A protein surface that mixes charged and greasy side chains poses a chemical problem: a binder has to cover the nonpolar patches without stripping water from charges it cannot pair. Here that surface belongs to a zinc finger DksA/TraR C4-type domain-containing protein from Candidatus Berkelbacteria, and the binder is a helical minibinder of 79 residues. Every structure and effect on binding below is computed, not measured.

Target sequence: MEQKDLAQLEKDIKTKLGQTEKLLDKVKKFPDYGISEDDNILEIEEYNESLGLQKNLLRGRKELKRALKAIKRNRYGTCESCKTSINPERLKIYPTATLCVKCKSAQAKRKPWLQMPWRR

Starting binder: SPKEKKEALASRFFDRHYVALMLKIDKLQERKGLSDEESEDLFDYYMNEFAEFVMNNPELSERKLRRFMRRVMRELRAQ

Predicted complex (target, then binder):
Amino acid sequence: MEQKDLAQLEKDIKTKLGQTEKLLDKVKKFPDYGISEDDNILEIEEYNESLGLQKNLLRGRKELKRALKAIKRNRYGTCESCKTSINPERLKIYPTATLCVKCKSAQAKRKPWLQMPWRR
Amino acid sequence: SPKEKKEALASRFFDRHYVALMLKIDKLQERKGLSDEESEDLFDYYMNEFAEFVMNNPELSERKLRRFMRRVMRELRAQ
């Protein structure tokens, strides 16, 4: 991966982490957030469980922090299973991906619920 | 560049819809008794499907993205 692309991805990840932490802080402090001041918060309330939103924001924060840690350790874009490079084009679209396509396919075969009829 | 424009379109579309995807998966988790790991795998699965869709569509449009997302939501609801 080119250093320019890596630098841009790191910047984008840090921005998203900051946004995630701000939203998480609002959710934790104000469980009743039926306010219409933020389109993202408004949309979330239409599906409406503060615990579900908090859980998903915590997961997103964890993934973003893991990606930043990998960048600092010079391991970003390396498959965690087989250690080969993950396609940089895929990372530009899904920056927190941790497995290459081959290992992702193998993981899906080991997880029968990903093979359930609803996917057909 | 055209490639950069496609990536920006996909990124903006994802930012608008990723929470809705997460909440749909959360509802499926509740209905089917999925573990947190299984729900994370499902989100990751659809994120990989999204990445593949974008990569395989050099002439990506908002309409194609909405069609893709509607298919995903329909699949999740049907469970």

Each variant is made from the best design so far, the incumbent, and is compared with it. Edits always refer to the binder, and they carry forward only when the variant becomes the new incumbent.

Q29Y, in helix 1, is expected to make no real difference. The glutamine hydrogen-bonds to target K55, whereas the tyrosine finds no lasting partner. That bond seems dispensable, perhaps because binder D26 and D36 already form salt bridges with the same lysine. The starting design remains the incumbent.

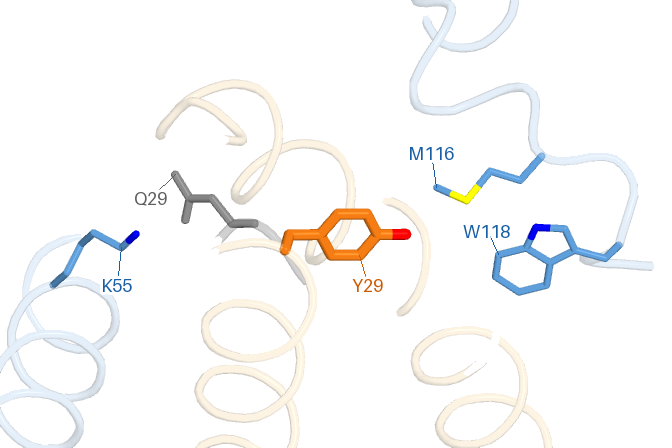
Q29Y with target K55, M116 and W118, showing the old side chain in gray, the new one in orange and the target's residues in blue. The close-ups each come from a single predicted structure, whose polar contacts are dashed; the discussion ignores those that don't recur across predictions.

D41S, in helix 2, is predicted to be neutral. The aspartate lies against target K111 and W113 and forms a salt bridge with the lysine, while serine only grazes target K104 and K111. Binder E7 also ends up near the like-charged target E89. Apparently the design can spare this salt bridge.

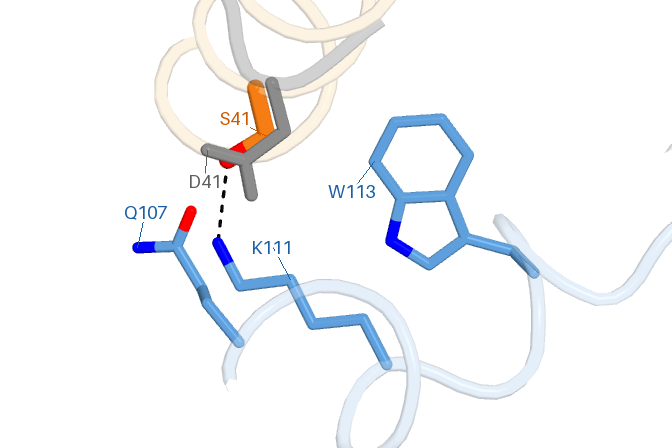
D41S beside target Q107, K111 and W113.

D44Y, a turn further along, is expected to hurt badly. The aspartate hydrogen-bonds to target Y94 and pairs with the charge of target K104. With tyrosine, the binder cannot be placed reliably, so there are no new contacts to read. A bulky, neutral ring plausibly fits poorly where a small carboxylate serves both partners.

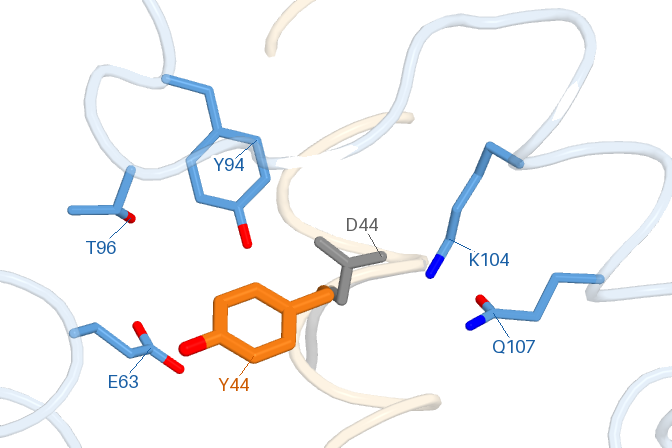
D44Y laid onto the earlier design's pose, with target E63, Y94, T96, K104 and Q107.

With D41V, predicted binding stays about level. Valine gives up the aspartate's contacts with target K111 and W113 and rests on target L114. Elsewhere, binder M22 gains a backbone hydrogen bond to target N56 and contact with target L57. Position 41 thus appears to accept acidic, polar and hydrophobic side chains of modest size, and the incumbent stands.

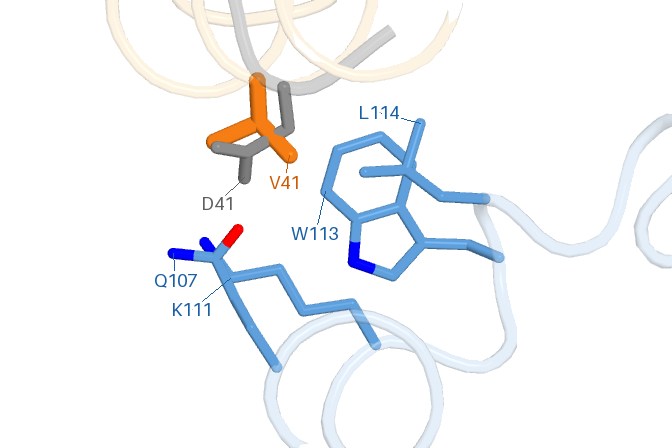
D41V among target Q107, K111, W113 and L114.

S11Q, in helix 1, is expected to help. Serine has no stable contact with the target, but the longer glutamine hydrogen-bonds to the backbone of target K92. Binder E7 gains a salt bridge to that lysine, and binder L23 settles against target L53. The likely benefit is reach, since an amide on a longer stalk can span a gap that a hydroxyl cannot. This variant becomes the incumbent.

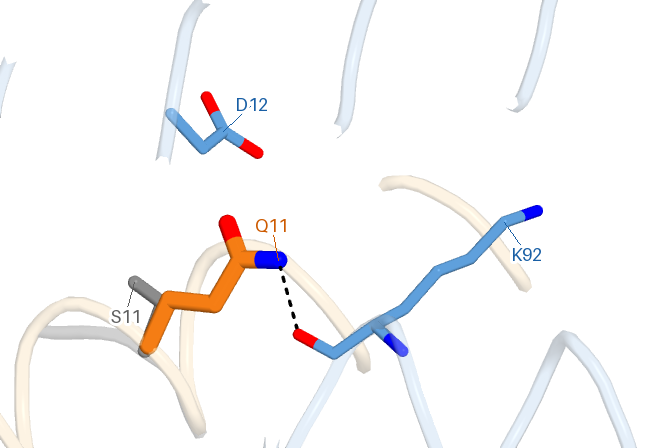
S11Q with target D12 and K92.

For M22N, also in helix 1, the prediction is little change. Both side chains lean on target N56. Binder Y18 gains a hydrogen bond to that residue's backbone and binder E7 meets target I93, but binder L23 leaves target L53. These shifts may offset one another, and the edit is not kept.

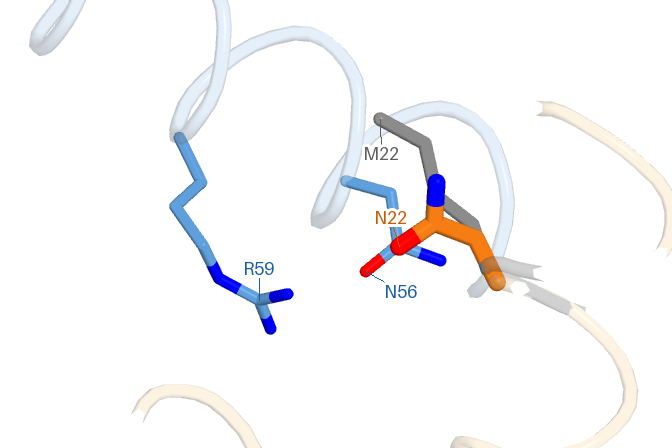
M22N next to target N56 and R59.

In helix 3, E75Y is expected to help binding. The glutamate only brushes target P117 and W118, whereas tyrosine packs against both and against target M116. An aromatic ring probably suits this nonpolar stretch better than a carboxylate does. Binder E49 and F68 also reach target W118, and that glutamate pairs with target R119, while binder L42 leaves target W118 and binder E7 loses its bridge to target K92. The incumbent now carries S11Q and E75Y.

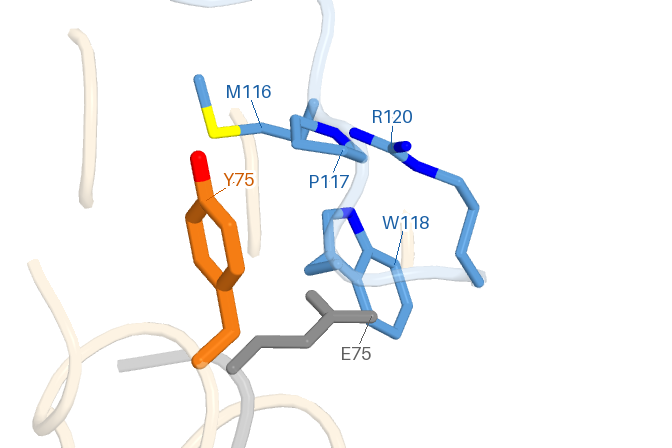
E75Y with target M116, P117, W118 and R120.

M55Q, late in helix 2, is expected to hurt. Methionine lies across target E89 and R90, and glutamine keeps only the E89 contact. Charged residues have hydrocarbon stems, which a flexible nonpolar side chain may cover better than an amide of similar length. Methionine stays.

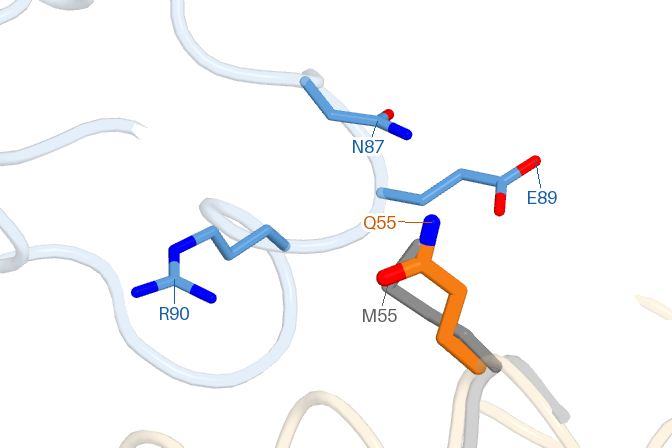
M55Q near target N87, E89 and R90.

D44W is expected to hurt a great deal. The incumbent's aspartate touches and hydrogen-bonds to target Y94 while forming its salt bridge with target K104. The tryptophan variant yields no trustworthy arrangement of the complex. As with tyrosine, added bulk, lost charge or both could be responsible.

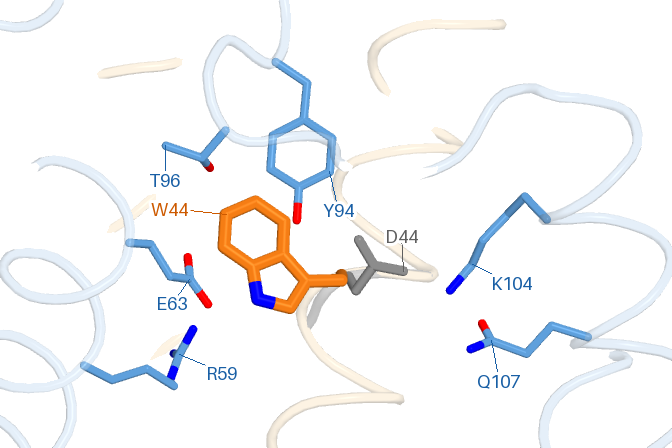
D44W laid onto the earlier design's pose, with target R59, E63, Y94, T96, K104 and Q107.

Made together, D44Y and F68Y are expected to hurt severely. The edits replace the aspartate that holds target Y94 and K104 and a helix 3 phenylalanine that rests on target W118, and the binder's placement becomes uncertain. D44Y alone does similar damage in the starting design, so it is the likely cause. The effect of F68Y itself is unknown, and neither edit is kept.

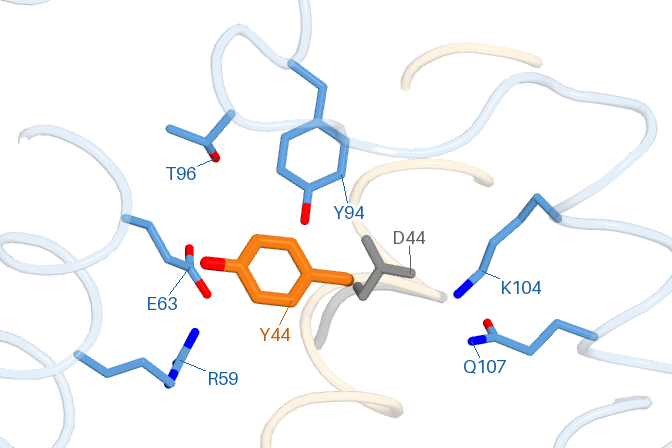
D44Y overlaid on the earlier design's pose, with target R59, E63, Y94, T96, K104 and Q107.

E30Q, in helix 1, is expected to help greatly. Neither side chain makes a persistent contact with the target, and the only gain elsewhere is binder D41 packing against target K111. The contacts do not explain an effect this large. Removing a negative charge might alter the binder's own electrostatics, but that is conjecture. E30Q joins the incumbent.

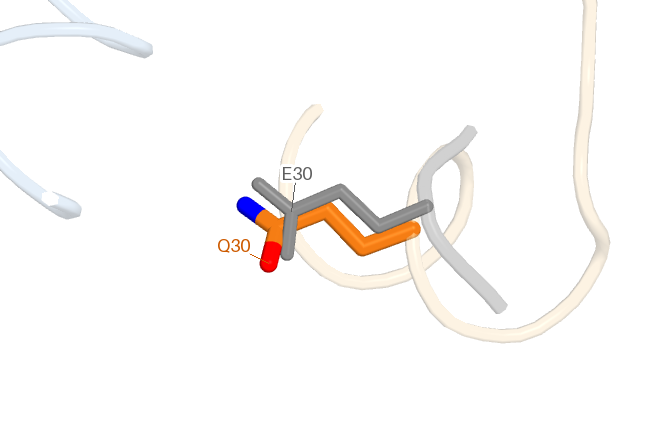
E30Q, with no target residue close enough to be drawn.

M55N is expected to hurt substantially. Asparagine touches target E89 and hydrogen-bonds to its backbone, but lacks methionine's contact with target R90. Binder M22 also loses target L53. Both amides tried at position 55 give up the arginine, which suggests that nonpolar coverage is worth more here than an added hydrogen bond. The incumbent is unchanged.

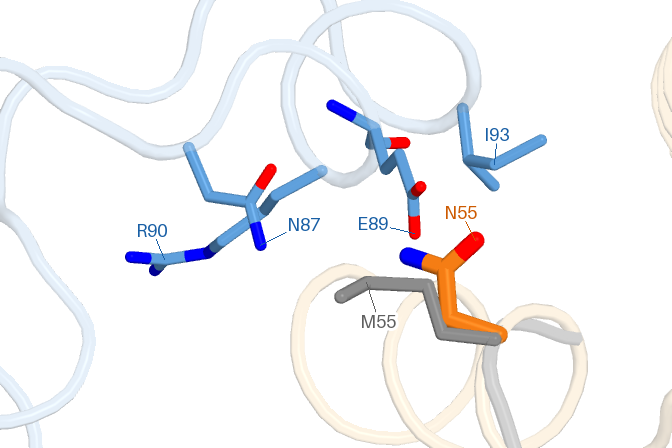
M55N with target N87, E89, R90 and I93.

The pair M22L and E38Q is expected to help. In helix 1, leucine keeps methionine's contacts with target L53, N56 and L57 and adds a backbone hydrogen bond to N56. In helix 2, glutamine sits against target W113 just as glutamate does. Leucine may fit neatly among the target's leucines, and a neutral amide may be easier to shield beside a tryptophan, but the credit cannot be divided. Both edits enter the incumbent.

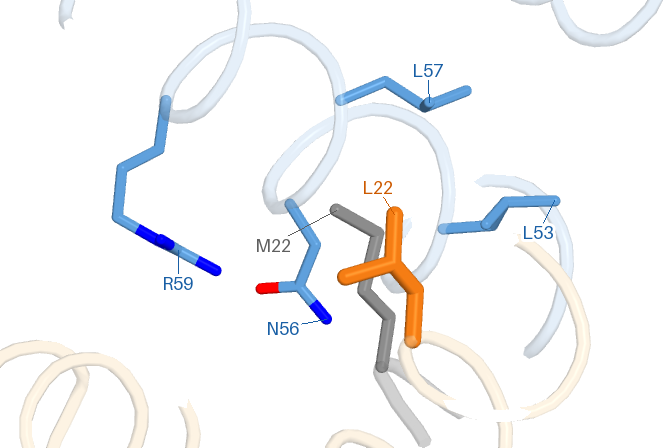
M22L among target L53, N56, L57 and R59.

F43R, in helix 2, is expected to hurt heavily. Phenylalanine only skims target R59 and E63, whereas arginine forms a salt bridge with E63. Contacts shift widely: binder K6 replaces K3 in pairing with target E89, binder L42 and Y45 gain target L114 and W118 respectively, binder L22 loses its backbone bond, and binder L34 leaves target W113. The ring may support the binder's shape in a way that a salt bridge cannot replace, and it stays.

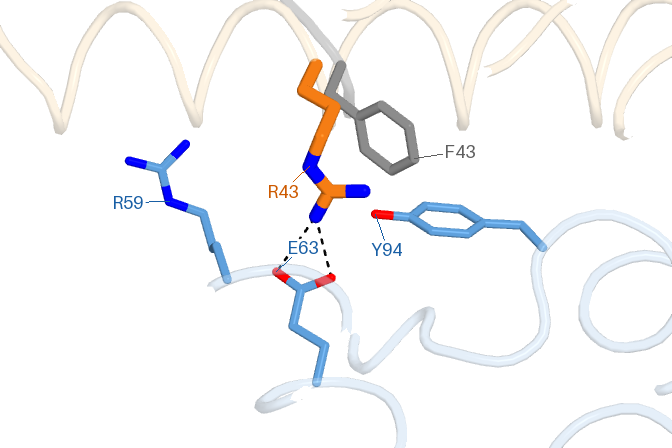
F43R with target R59, E63 and Y94.

Predicted binding is hurt by D44A. Alanine makes only glancing contact with target Y94 and K104, losing both the hydrogen bond and the salt bridge, and binder L34 comes off target W113. Since alanine adds no bulk, the aspartate's polar interactions seem to matter in their own right. Crowding may account for the larger penalties with aromatic residues. The edit is dropped.

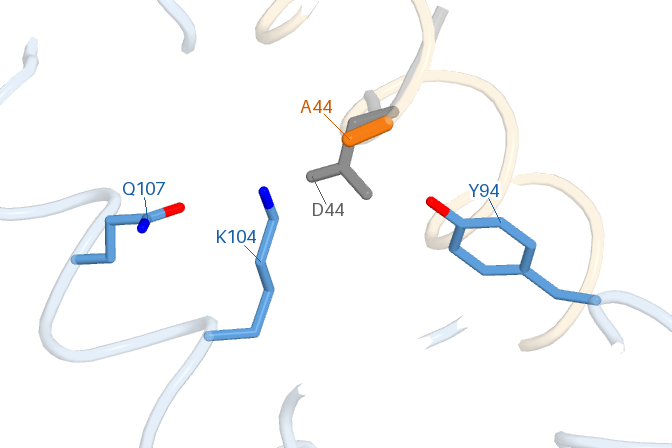
D44A beside target Y94, K104 and Q107.

Combining F43E with Q79A is expected to hurt sharply. The glutamate trades phenylalanine's faint contacts for a salt bridge with target R59, while neither residue at the binder's C-terminal position 79 engages the target steadily. Binder K27 pairs with target E49, but binder L34 and D44 lose their packing against target W113 and K104 respectively. Position 43 is the likelier cause, though this variant does not isolate it. Both edits are discarded.

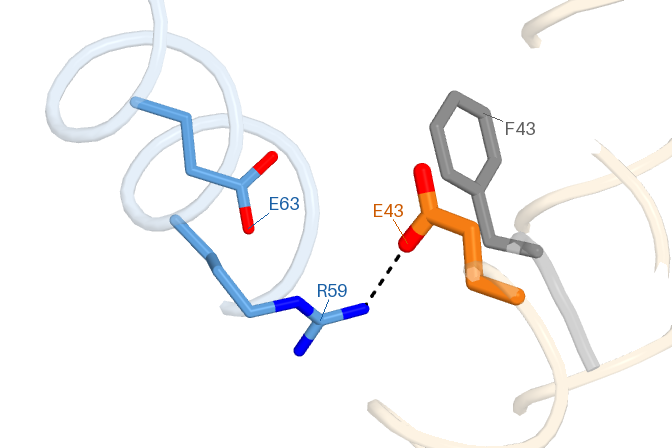
F43E with target R59 and E63.

On its own, F43A is expected to hurt by a wide margin. Alanine loses even the light touch on target R59 and E63. Binder E40, L42 and Y45 gain contacts, but binder V19, L22 and L34 part from target L23, L57 and W113 respectively. No charge is introduced this time, so the common factor at position 43 is the missing ring. It plausibly helps hold the helices in their binding arrangement, and the incumbent keeps it.

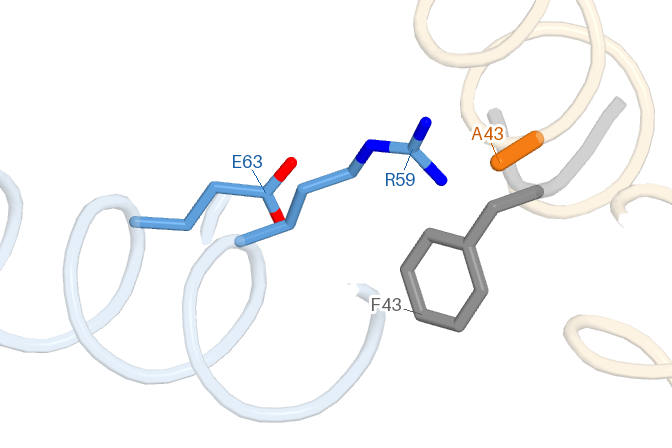
F43A with target R59 and E63.

Q79F is expected neither to help nor to hurt appreciably. Unlike the unengaged glutamine, phenylalanine lies against target W113, and binder L42 and E49 pick up target L114 and W118 respectively. However, binder L34 loses target W113 and binder D44 no longer packs against target K104. This looks like an exchange of contacts with no net gain, and the edit is not adopted.

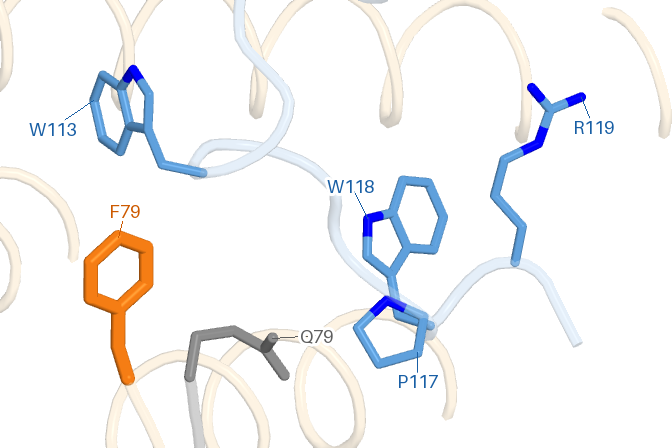
Q79F near target W113, P117, W118 and R119.

The best design overall carries S11Q, M22L, E30Q, E38Q and E75Y. It is predicted to bind far better than the starting design, and its interface is modelled with confidence.

Final binder: SPKEKKEALAQRFFDRHYVALLLKIDKLQQRKGLSDEQSEDLFDYYMNEFAEFVMNNPELSERKLRRFMRRVMRYLRAQ

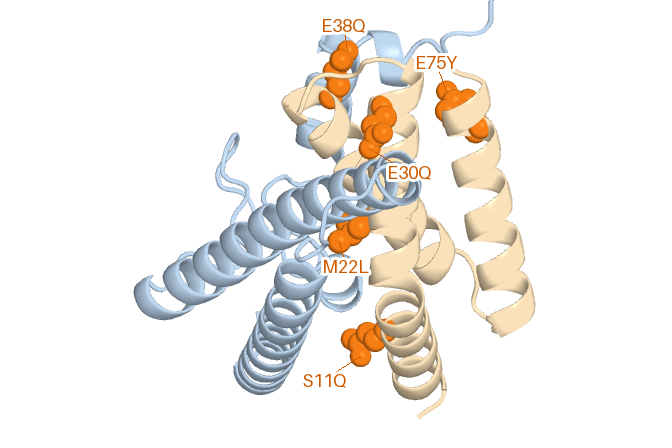
The whole final complex, with the target in pale blue, the binder in pale orange and the side chains that differ from the start as orange spheres.

For this target, the predictions favor keeping three side chains in binder helix 2. Position 44 does best with aspartate, which serves both target Y94 and K104. Position 55 favors the long, nonpolar methionine across target E89 and R90. Position 43 favors phenylalanine despite its scant contact with the target. Around them, binder M47 and N48 cover target Y94, and binder F50, A51 and V54 surround target I93, although no variant tests these.

On the flanking helices, the predictions favor a glutamine at binder position 11 that reaches the backbone of target K92, and a tyrosine at 75, which still rests on target P117 in the final complex. They also favor glutamine over glutamate at 30, for reasons that remain unclear. Leucine at 22, against target L53 and L57, and glutamine at 38, against target W113, are supported only as a pair.

Binder positions 29, 41 and 79 appear tolerant of the single edits tried. What the predictions argue against is enlarging or truncating binder D44, putting an amide at 55, and giving up the ring at 43, even when the replacement offers a new hydrogen bond or salt bridge.